The site on this target, a release factor glutamine methyltransferase from Alphaproteobacteria, poses a problem of mixed chemistry. Its helices and loops present many carboxylates, interspersed with arginines and exposed hydrophobic side chains. A binder has to cover the nonpolar patches while finding partners for the polar groups it shields from water.

The target sequence is: MRLGDLYQSIRARLRDAGLETPDLDARLLIAHATGCAPDDTLLKPDAPVTPSARLDEWIARRIAREPVSKIIGRRGFYGLEFEVTPDVLDPRPDTEALIDAAREAMPPDARILDLCTGSGCIALTLLTLFPGARATATDISAAALDVAKRNAARLNLQNRATFVQASWLDRIDGVFDCIACNPPYIPAADIAGLDDGVRFHDPLLALDGGADGLDPYRIVFPQIRARLAPDARAYFECGAGQAGDVARLGAQAGLRVIETVRDLDGRERVVVLA

The starting design, a 63-residue helical minibinder, is: GLRETARKVREEIPGAEPEEIEAARFFLQNLKYKLLPQGPEGRREFEEVLREFQEKLAEVRRQ

The predicted pose of the binder on its target:
């Protein structure tokens, strides 16, 4: 069977099931089932491929609305690949804006703090970019930290990453050159309206930001100034329309608002504080 | 190479459909990974393509 023919067949099945991105879904599922690059379905259509029962099972799960990342247990982020499970939020492309902003200001030997680390994607990506850096990555979920530890081992970063189960900063000592956080920021009433893939397959704890989605910022911002080294910055992801409120909460906590950074779609995504 | 990748992203400019937008975003992410290590010239080239993507995305979202 030819790779291009397999791709077209699977794409058609996903499209007929009403999925919104059947082309991308098919490319990712085939790539992980066969070991090819995602673009090979388009660039190498004549390549031989052996159909598998595993791929057929994965297609059935996708038709049942399971997200591709949860099916294959992997998610791409900043050119790296991370294990994901139902215990963590999938790394999102929007979060790369935080990496882009932090890498412009971080010293090469930075001490990094990653709050709500989830899969570890922020801390571990920064460690890959900065071989002299060290990270402390925290989460309230022990299950999330287990995923993050496995990702550190996969990337050979375990010797530069410390994982701490903590509520925010309650067990964290010292000062940091970079504080990063992708907190839960979805208003509680809005969770029922999220896409089924997110709503049913991501942990509620990683989504729920309280009534207005801003509770994490109210909790953590008063604690940040004492943890910032001289010239250090803090980077907080936020949701659509929240950047102004997040910046205001930062200023009210005595932090200086440096800038707001946009994601690839041009939406305000990261508030940078010092 | 990089110029061919940048040209392909421009040619894959998103339509109104979610799939087309996601495909363009995927290629744009890969372009970022290749161009930003090139230094200031790579960043400028990436930012130009990014601006074009964002302008077209804004047009799609307005309609």
């Amino acid at each position: 069977m030819r790779l291009g023919d397999l791709y077209q067949s699977i794409r058609a099945r996903l499209r007929d099931a009403g999925l919104e991105t059947p082309d991308l879904d098919a490319r990712l599922l085939i790539a992980h089932a066969t070991g090819c690059a995602p673009d090979d379905t388009l660039l190498k259509p004549d390549a031989p491929v052996t159909p598998s029962a595993r791929l057929d099972e994965w297609i059935a799960r996708r038709i049942a609305r399971e997200p591709v990342s949860k099916i294959i247990g992997r998610r791409g982020f900043y050119g790296l690949e991370f294990e994901v499970t139902p215990d963590v939020l999938d790394p999102r492309p929007d979060t790369e804006a935080l990496i882009d902003a932090a890498r412009e200001a971080m010293p090469p030997d930075a001490r990094i703090l990653d709050l709500c680390t989830g899969s570890g994607c922020i801390a571990l990506t920064l460690l890959t970019l900065f071989p002299g850096a060290r990270a402390t990555a925290t989460d309230i979920s022990a299950a999330a930290l287990d995923v993050a530890k496995r990702n550190a081992a996969r990337l050979n970063l375990q010797n530069r990453a410390t994982f701490v189960q903590a509520s925010w900063l309650d067990r964290i000592d010292g000062v940091f050159d970079c504080i990063a956080c992708n907190p839960p920021y979805i208003p509680a009433a809005d969770i029922a309206g999220l896409d089924d893939g997110v709503r049913f397959h991501d942990p509620l704890l990683a989504l729920d930001g309280g009534a207005d989605g801003l509770d994490p910022y109210r909790i953590v911002f008063p604690q940040i100034r004492a943890r910032l080294a001289p010239d250090a910055r803090a980077y907080f992801e936020c949701g659509a329309g929240q950047a102004g409120d997040v910046a205001r909460l930062g200023a009210q906590a005595g932090l200086r608002v440096i800038e707001t950074v946009r994601d690839l779609d041009g939406r305000e995504r990261v508030v940078v504080l010092a | 190479g990089l110029r061919e990748t940048a040209r392909k992203v421009r040619e894959e400019i998103p339509g109104a459909e979610p799939e087309e937008i996601e495909a363009a975003r995927f290629f744009l992410q890969n372009l970022k990974y290749k161009l930003l290590p090139q230094g200031p010239e790579g960043r400028r080239e990436f930012e130009e393509v990014l601006r074009e993507f964002q302008e077209k995305l804004a047009e799609v979202r307005r309609q």

Every structure and outcome here is computed, by comparing predicted interfaces, and none is measured. Each mutant is built on the incumbent, the best design so far, and judged against it.

## Mutant 1: position 22

Binder glutamate 22, in helix 2, lies against the target's Thr21 and is changed to aspartate. Predicted affinity falls. The model cannot place the mutant reliably, so the cost of this shorter acid goes unexplained.

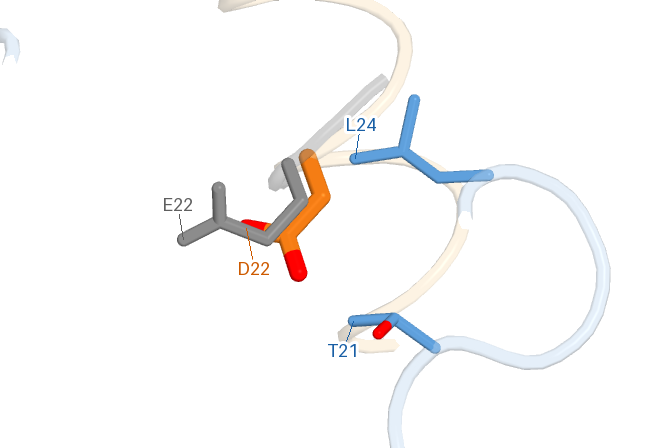
Glutamate 22 to aspartate near target Thr21 and Leu24, with the old side chain gray, the new one orange and target residues blue. Throughout, dashed lines are the polar contacts of just the one model drawn; a bond that most other predictions lack is treated as absent in the text.

## Mutant 2: position 61

Arginine 61 to glutamate alters a helix 3 residue that forms a salt bridge with target Asp265, close to the like-charged target Arg267. The result is a large predicted loss, with no trustworthy pose. Reversing the charge probably turns attraction to Asp265 into repulsion.

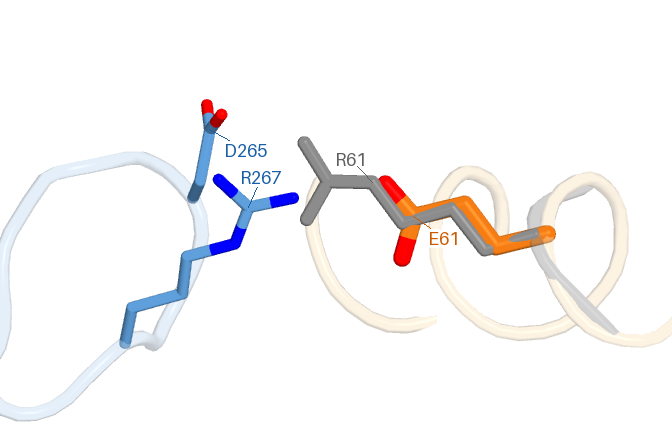
Arginine 61 to glutamate, overlaid on the incumbent's pose, with target Asp265 and Arg267.

## Mutant 3: position 32

Lysine 32, on binder helix 2, bridges target Glu96 and Asp100. It becomes arginine. Computed binding goes down sharply, and the placement is uncertain. Since the charge is preserved, the broader guanidinium group may fit poorly between these acids.

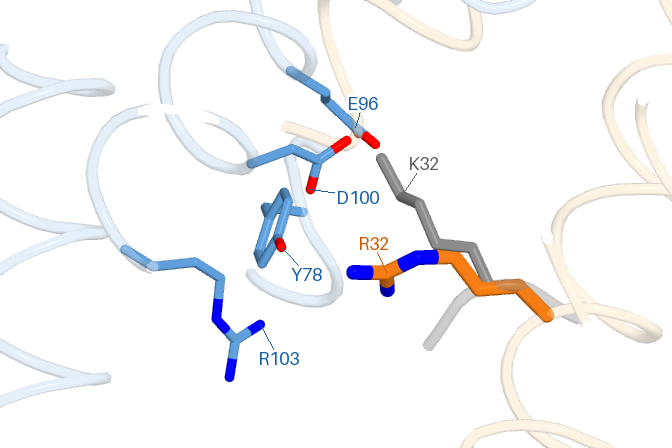
Lysine 32 to arginine, overlaid on the incumbent's pose, with target Tyr78, Glu96, Asp100 and Arg103.

## Mutant 4: position 33

Next comes tyrosine 33 to threonine, in helix 2. The tyrosine rests on target Tyr78, Gly79 and Glu96, and hydrogen-bonds to Glu96 and the Tyr78 backbone. By the model, this mutant is far less likely to bind. No dependable complex emerges; threonine presumably has neither the reach nor the surface to replace the ring.

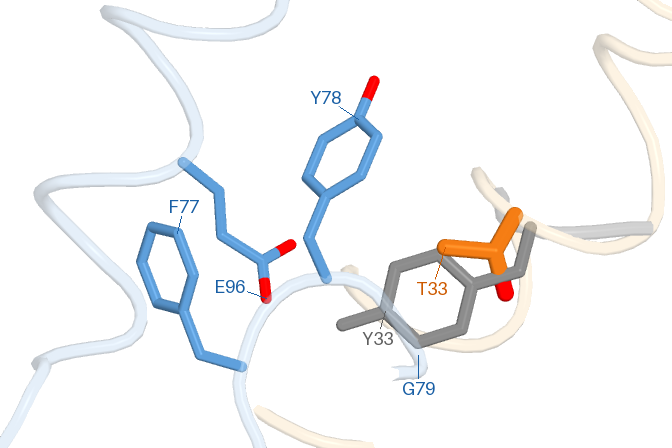
Tyrosine 33 to threonine, overlaid on the incumbent's pose, with target Phe77, Tyr78, Gly79 and Glu96.

## Mutant 5: positions 29 and 33

Glutamine 29 to arginine accompanies tyrosine 33 to arginine, both in helix 2. The glutamine touches target Pro93 and hydrogen-bonds to Glu96, which the tyrosine also engages. Predicted affinity is essentially unchanged, and the incumbent stays.

Binder Arg29 keeps Pro93, forms a salt bridge with Glu96, and reaches target Leu264 and the Gly76 backbone. Binder Arg33 still covers target Tyr78 and Gly79 but loses both of tyrosine's hydrogen bonds. The effects may cancel.

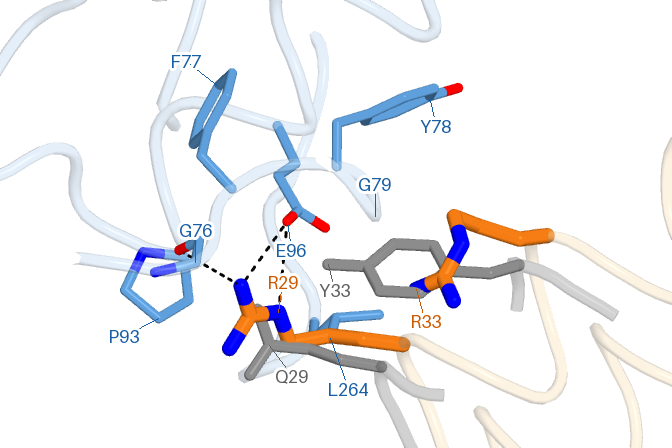
Glutamine 29 to arginine and tyrosine 33 to arginine, with target Gly76, Tyr78, Gly79, Pro93, Glu96 and Leu264.

## Mutant 6: positions 53 and 54

Helix 3 receives phenylalanine 53 to tyrosine and glutamine 54 to leucine. The phenylalanine only grazes target Leu264 and Asp265, while the glutamine lies along that loop, hydrogen-bonding to the backbone of Asp263 and Leu264. The pair underperforms badly in silico, without a settled pose. Leucine cannot make those hydrogen bonds, though either substitution could be responsible.

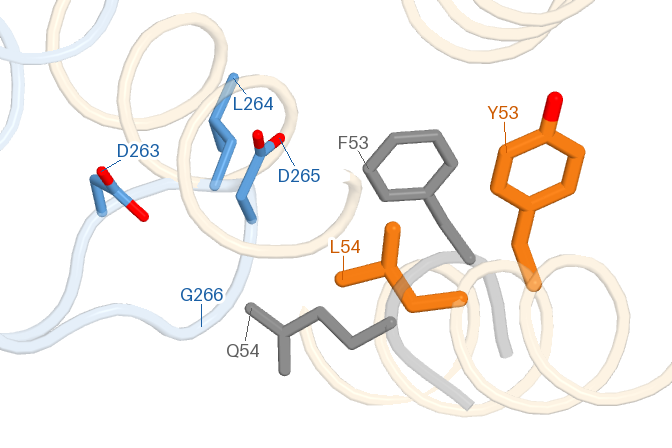
Phenylalanine 53 to tyrosine and glutamine 54 to leucine, overlaid on the incumbent's pose, with target Asp263 through Gly266.

## Mutant 7: position 32

Lysine 32 to leucine revisits the binder's partner for target Glu96 and Asp100. Predicted affinity falls steeply, and docking is unresolved. Leucine cannot form salt bridges; together with the arginine result, this suggests that both charge and shape matter here.

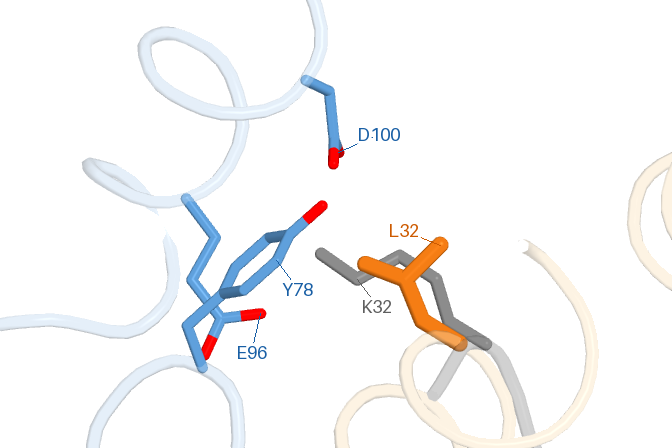
Lysine 32 to leucine, overlaid on the incumbent's pose, with target Tyr78, Glu96 and Asp100.

## Mutant 8: positions 19 and 25

This mutant combines glutamate 19 to aspartate and arginine 25 to aspartate, in helix 2. The glutamate touches target Thr21 through Asp23, hydrogen-bonding to the Asp23 backbone; the arginine pairs with target Asp265. A large predicted loss follows, with no reliable structure. An acid facing Asp265 is a plausible cause, but the substitutions are not separated.

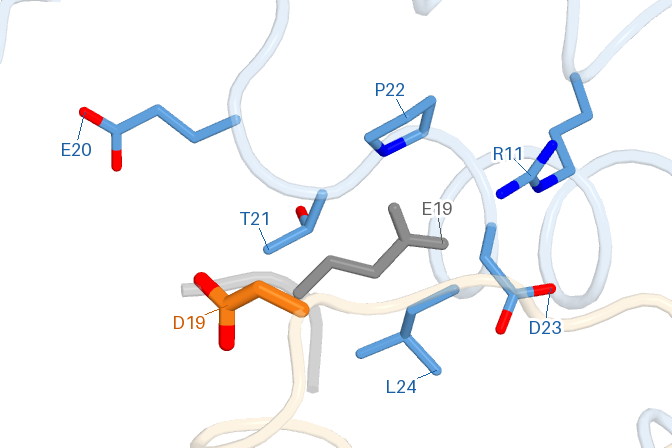
Glutamate 19 to aspartate, overlaid on the incumbent's pose, with target Arg11 and Glu20 through Leu24.

## Mutant 9: position 43

In helix 3, arginine 43 to glutamine replaces the salt-bridge partner of target Glu104. Computed binding drops a long way. The pose is doubtful, but a shorter, neutral amide is probably a poor substitute for this ion pair.

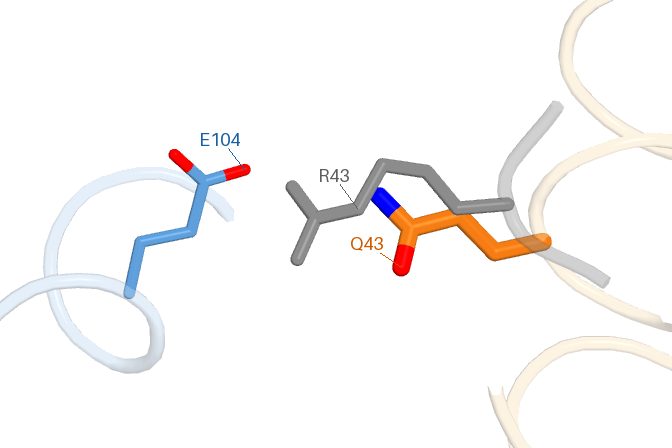
Arginine 43 to glutamine, with target Glu104.

## Mutant 10: positions 19 and 54

Glutamate 19 to lysine and glutamine 54 to asparagine change two binder residues that hydrogen-bond to target backbone, the first at Asp23, the second at Asp263 and Leu264. The model finds the mutant much less likely to bind and gives no clear placement. Asparagine may fall short of its loop, or lysine may disrupt the other contact.

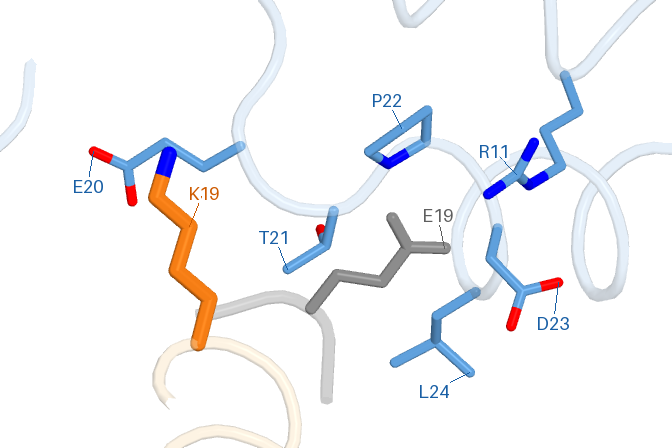
Glutamate 19 to lysine, overlaid on the incumbent's pose, with target Arg11 and Glu20 through Leu24.

## Mutant 11: position 29

Glutamine 29 to arginine now appears alone, at the helix 2 position touching target Pro93 and Glu96. Predicted affinity rises, and this becomes the incumbent.

The arginine keeps Pro93 and trades the hydrogen bond to Glu96 for a salt bridge. Both it and binder Leu28 now contact target Leu264. A long, positive side chain seems to suit an acid with nonpolar neighbors. In hindsight, replacing binder Tyr33 probably offset this benefit in mutant 5.

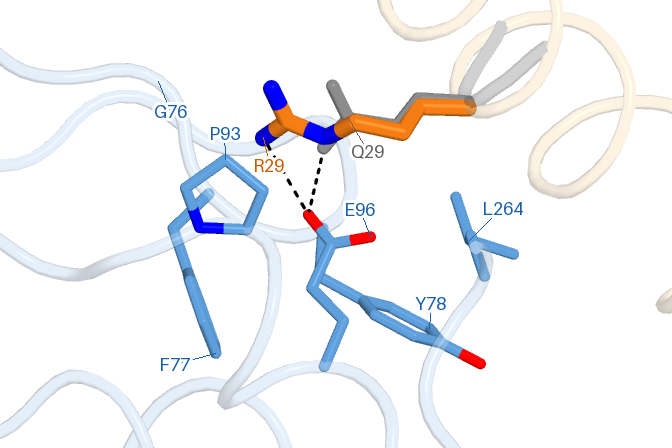
Glutamine 29 to arginine, with target Pro93, Glu96 and Leu264.

## Mutant 12: positions 25 and 36

Arginine 25 to lysine comes with leucine 36 to glutamine, both in helix 2. The arginine pairs with target Asp265, and the leucine brushes target Tyr78 and Asp100. Computed binding goes down heavily, leaving no credible pose. Lysine might pair less well, or glutamine might weaken the binder's own packing.

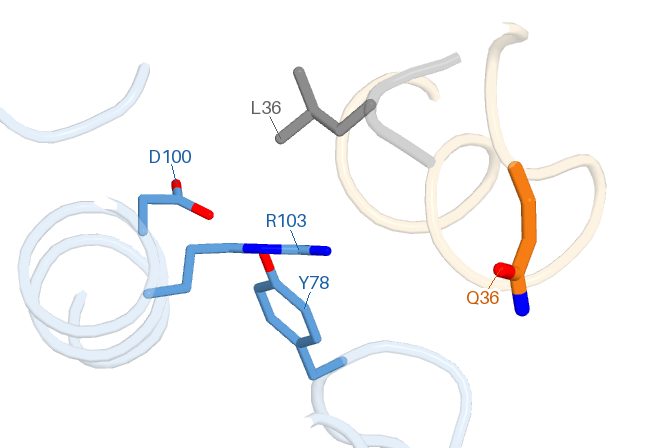
Leucine 36 to glutamine, overlaid on the incumbent's pose, with target Tyr78, Asp100 and Arg103.

## Mutant 13: position 22

Glutamate 22 to aspartate returns, now alongside binder Arg29; the glutamate still touches target Thr21. The mutant outperforms the incumbent in silico and replaces it.

Binder Asp22 contacts target Thr21 and Leu24. Binder Thr5 and Lys8, in helix 1, meet target Leu43, with Lys8 hydrogen-bonding to its backbone. Binder Glu19 gives up its Thr21 contact and its hydrogen bond to target Asp23, but escapes that residue's like charge. The binder appears to reseat. Given mutant 1, the benefit apparently depends on having Arg29.

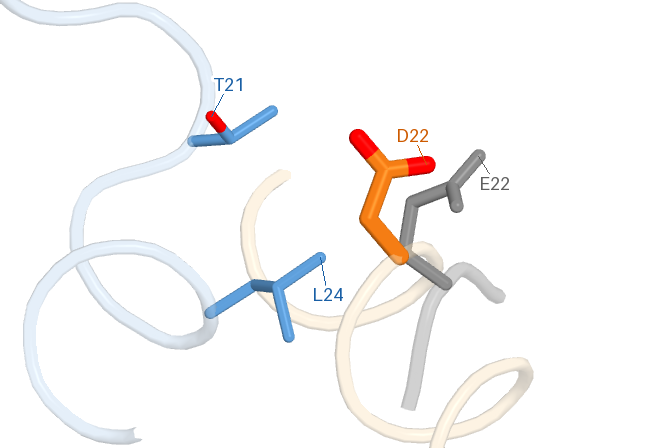
Glutamate 22 to aspartate, with target Thr21 and Leu24.

## Mutant 14: positions 27 and 53

Phenylalanine 27 to leucine is paired with phenylalanine 53 to tryptophan. The former, in helix 2, lies on target Arg27, Asp39 and Leu42; the latter, in helix 3, skims target Leu264 and Asp265. The predicted loss is large.

Binder Leu27 retains only Leu42, and binder Trp53 hydrogen-bonds to the Leu264 backbone. Helix 1 loses contacts with target Leu43, and binder Glu20 loses a salt bridge to target Arg11. These distant losses may outweigh the new bond.

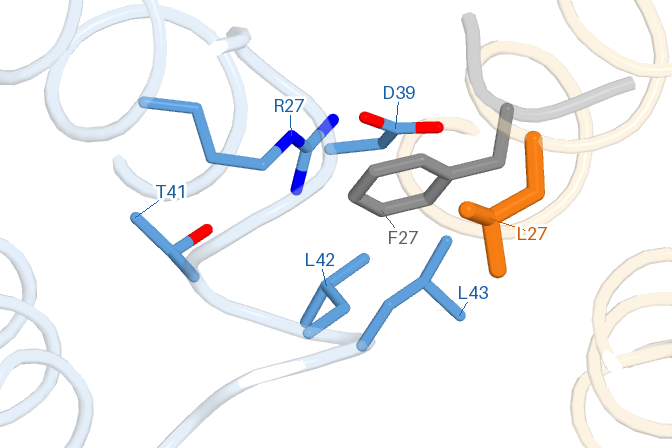
Phenylalanine 27 to leucine, with target Arg27, Asp39 and Leu42.

## Mutant 15: position 53

Phenylalanine 53 to tryptophan is tested singly, at the fringe of target Leu264 and Asp265. Predicted affinity falls sharply. Tryptophan contacts them just as faintly, while binder Lys8 again loses its hydrogen bond and binder Glu20 its salt bridge. The larger ring may shift the binder's helices, and could by itself account for mutant 14.

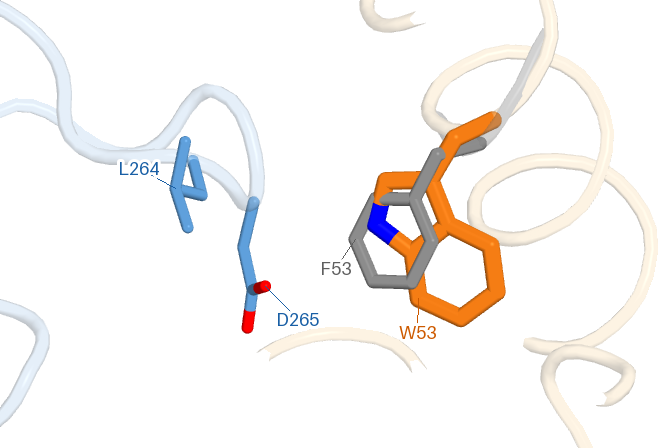
Phenylalanine 53 to tryptophan, with target Leu264 and Asp265.

## Mutant 16: positions 15 and 27

Glycine 15 to arginine, in helix 1, joins phenylalanine 27 to leucine. The glycine has no consistent target contact, while the phenylalanine covers target Arg27, Asp39 and Leu42. The pair yields a predicted gain and is carried forward.

Binder Arg15 finds no steady partner either. Binder Leu27 keeps Asp39 and Leu42 but leaves the target's Arg27, and binder Asp22 loses target Leu24. The contacts do not explain the gain, and neither substitution can be credited alone.

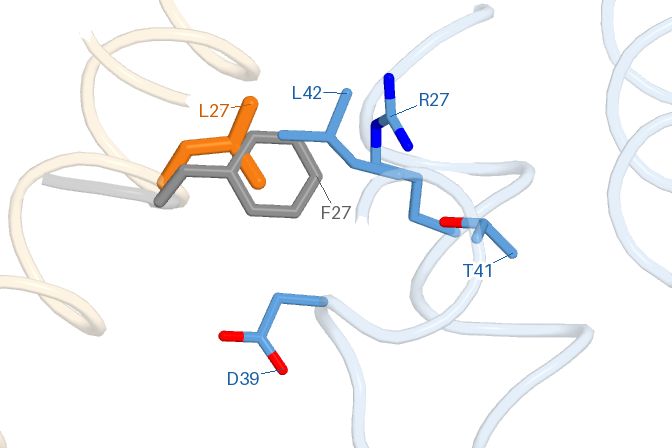
Phenylalanine 27 to leucine, with target Arg27, Asp39, Thr41 and Leu42.

## What the target asks of a binder

Mutant 16 is the best design overall, carrying Arg15, Asp22, Leu27 and Arg29. It has a confidently modelled interface and far outperforms the starting design in silico.

Its sequence is: GLRETARKVREEIPRAEPEEIDAARFLLRNLKYKLLPQGPEGRREFEEVLREFQEKLAEVRRQ

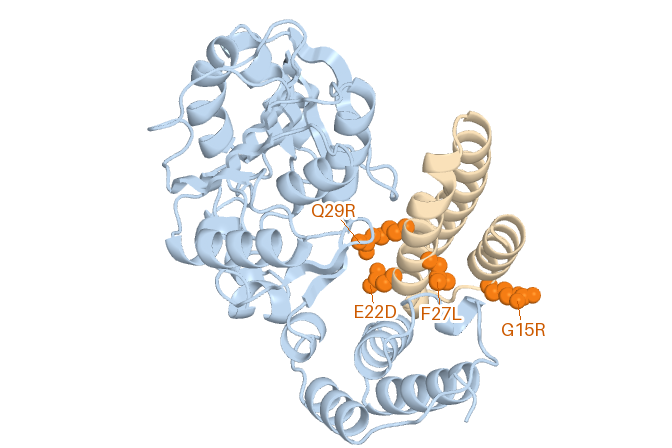
The final complex, with the target pale blue, the binder pale orange and side chains that differ from the start as orange spheres.

The predictions favor positive side chains facing the target's acids: binder Arg29 at Glu96, Lys32 between Glu96 and Asp100, Arg43 at Glu104, and Arg61 at Asp265. They also favor binder Tyr33, which combines packing and hydrogen bonding beside target Tyr78. Binder Arg25 and Gln54 appear worth keeping against the Asp263–Gly266 loop, although neither is changed alone.

In the final model, binder Leu28, Phe46 and Leu50 cover target Leu264. Binder Phe26 and Leu27 meet the target's Leu24, Leu28 and Leu42, while helix 1 reaches target Leu43. Aspartate at binder position 22 is favored only once Arg29 is present.

The predictions argue against neutralizing or reversing the salt bridges, putting threonine at binder position 33, and enlarging position 53 to tryptophan. Even a conservative swap, such as lysine 32 to arginine, can carry a large predicted cost.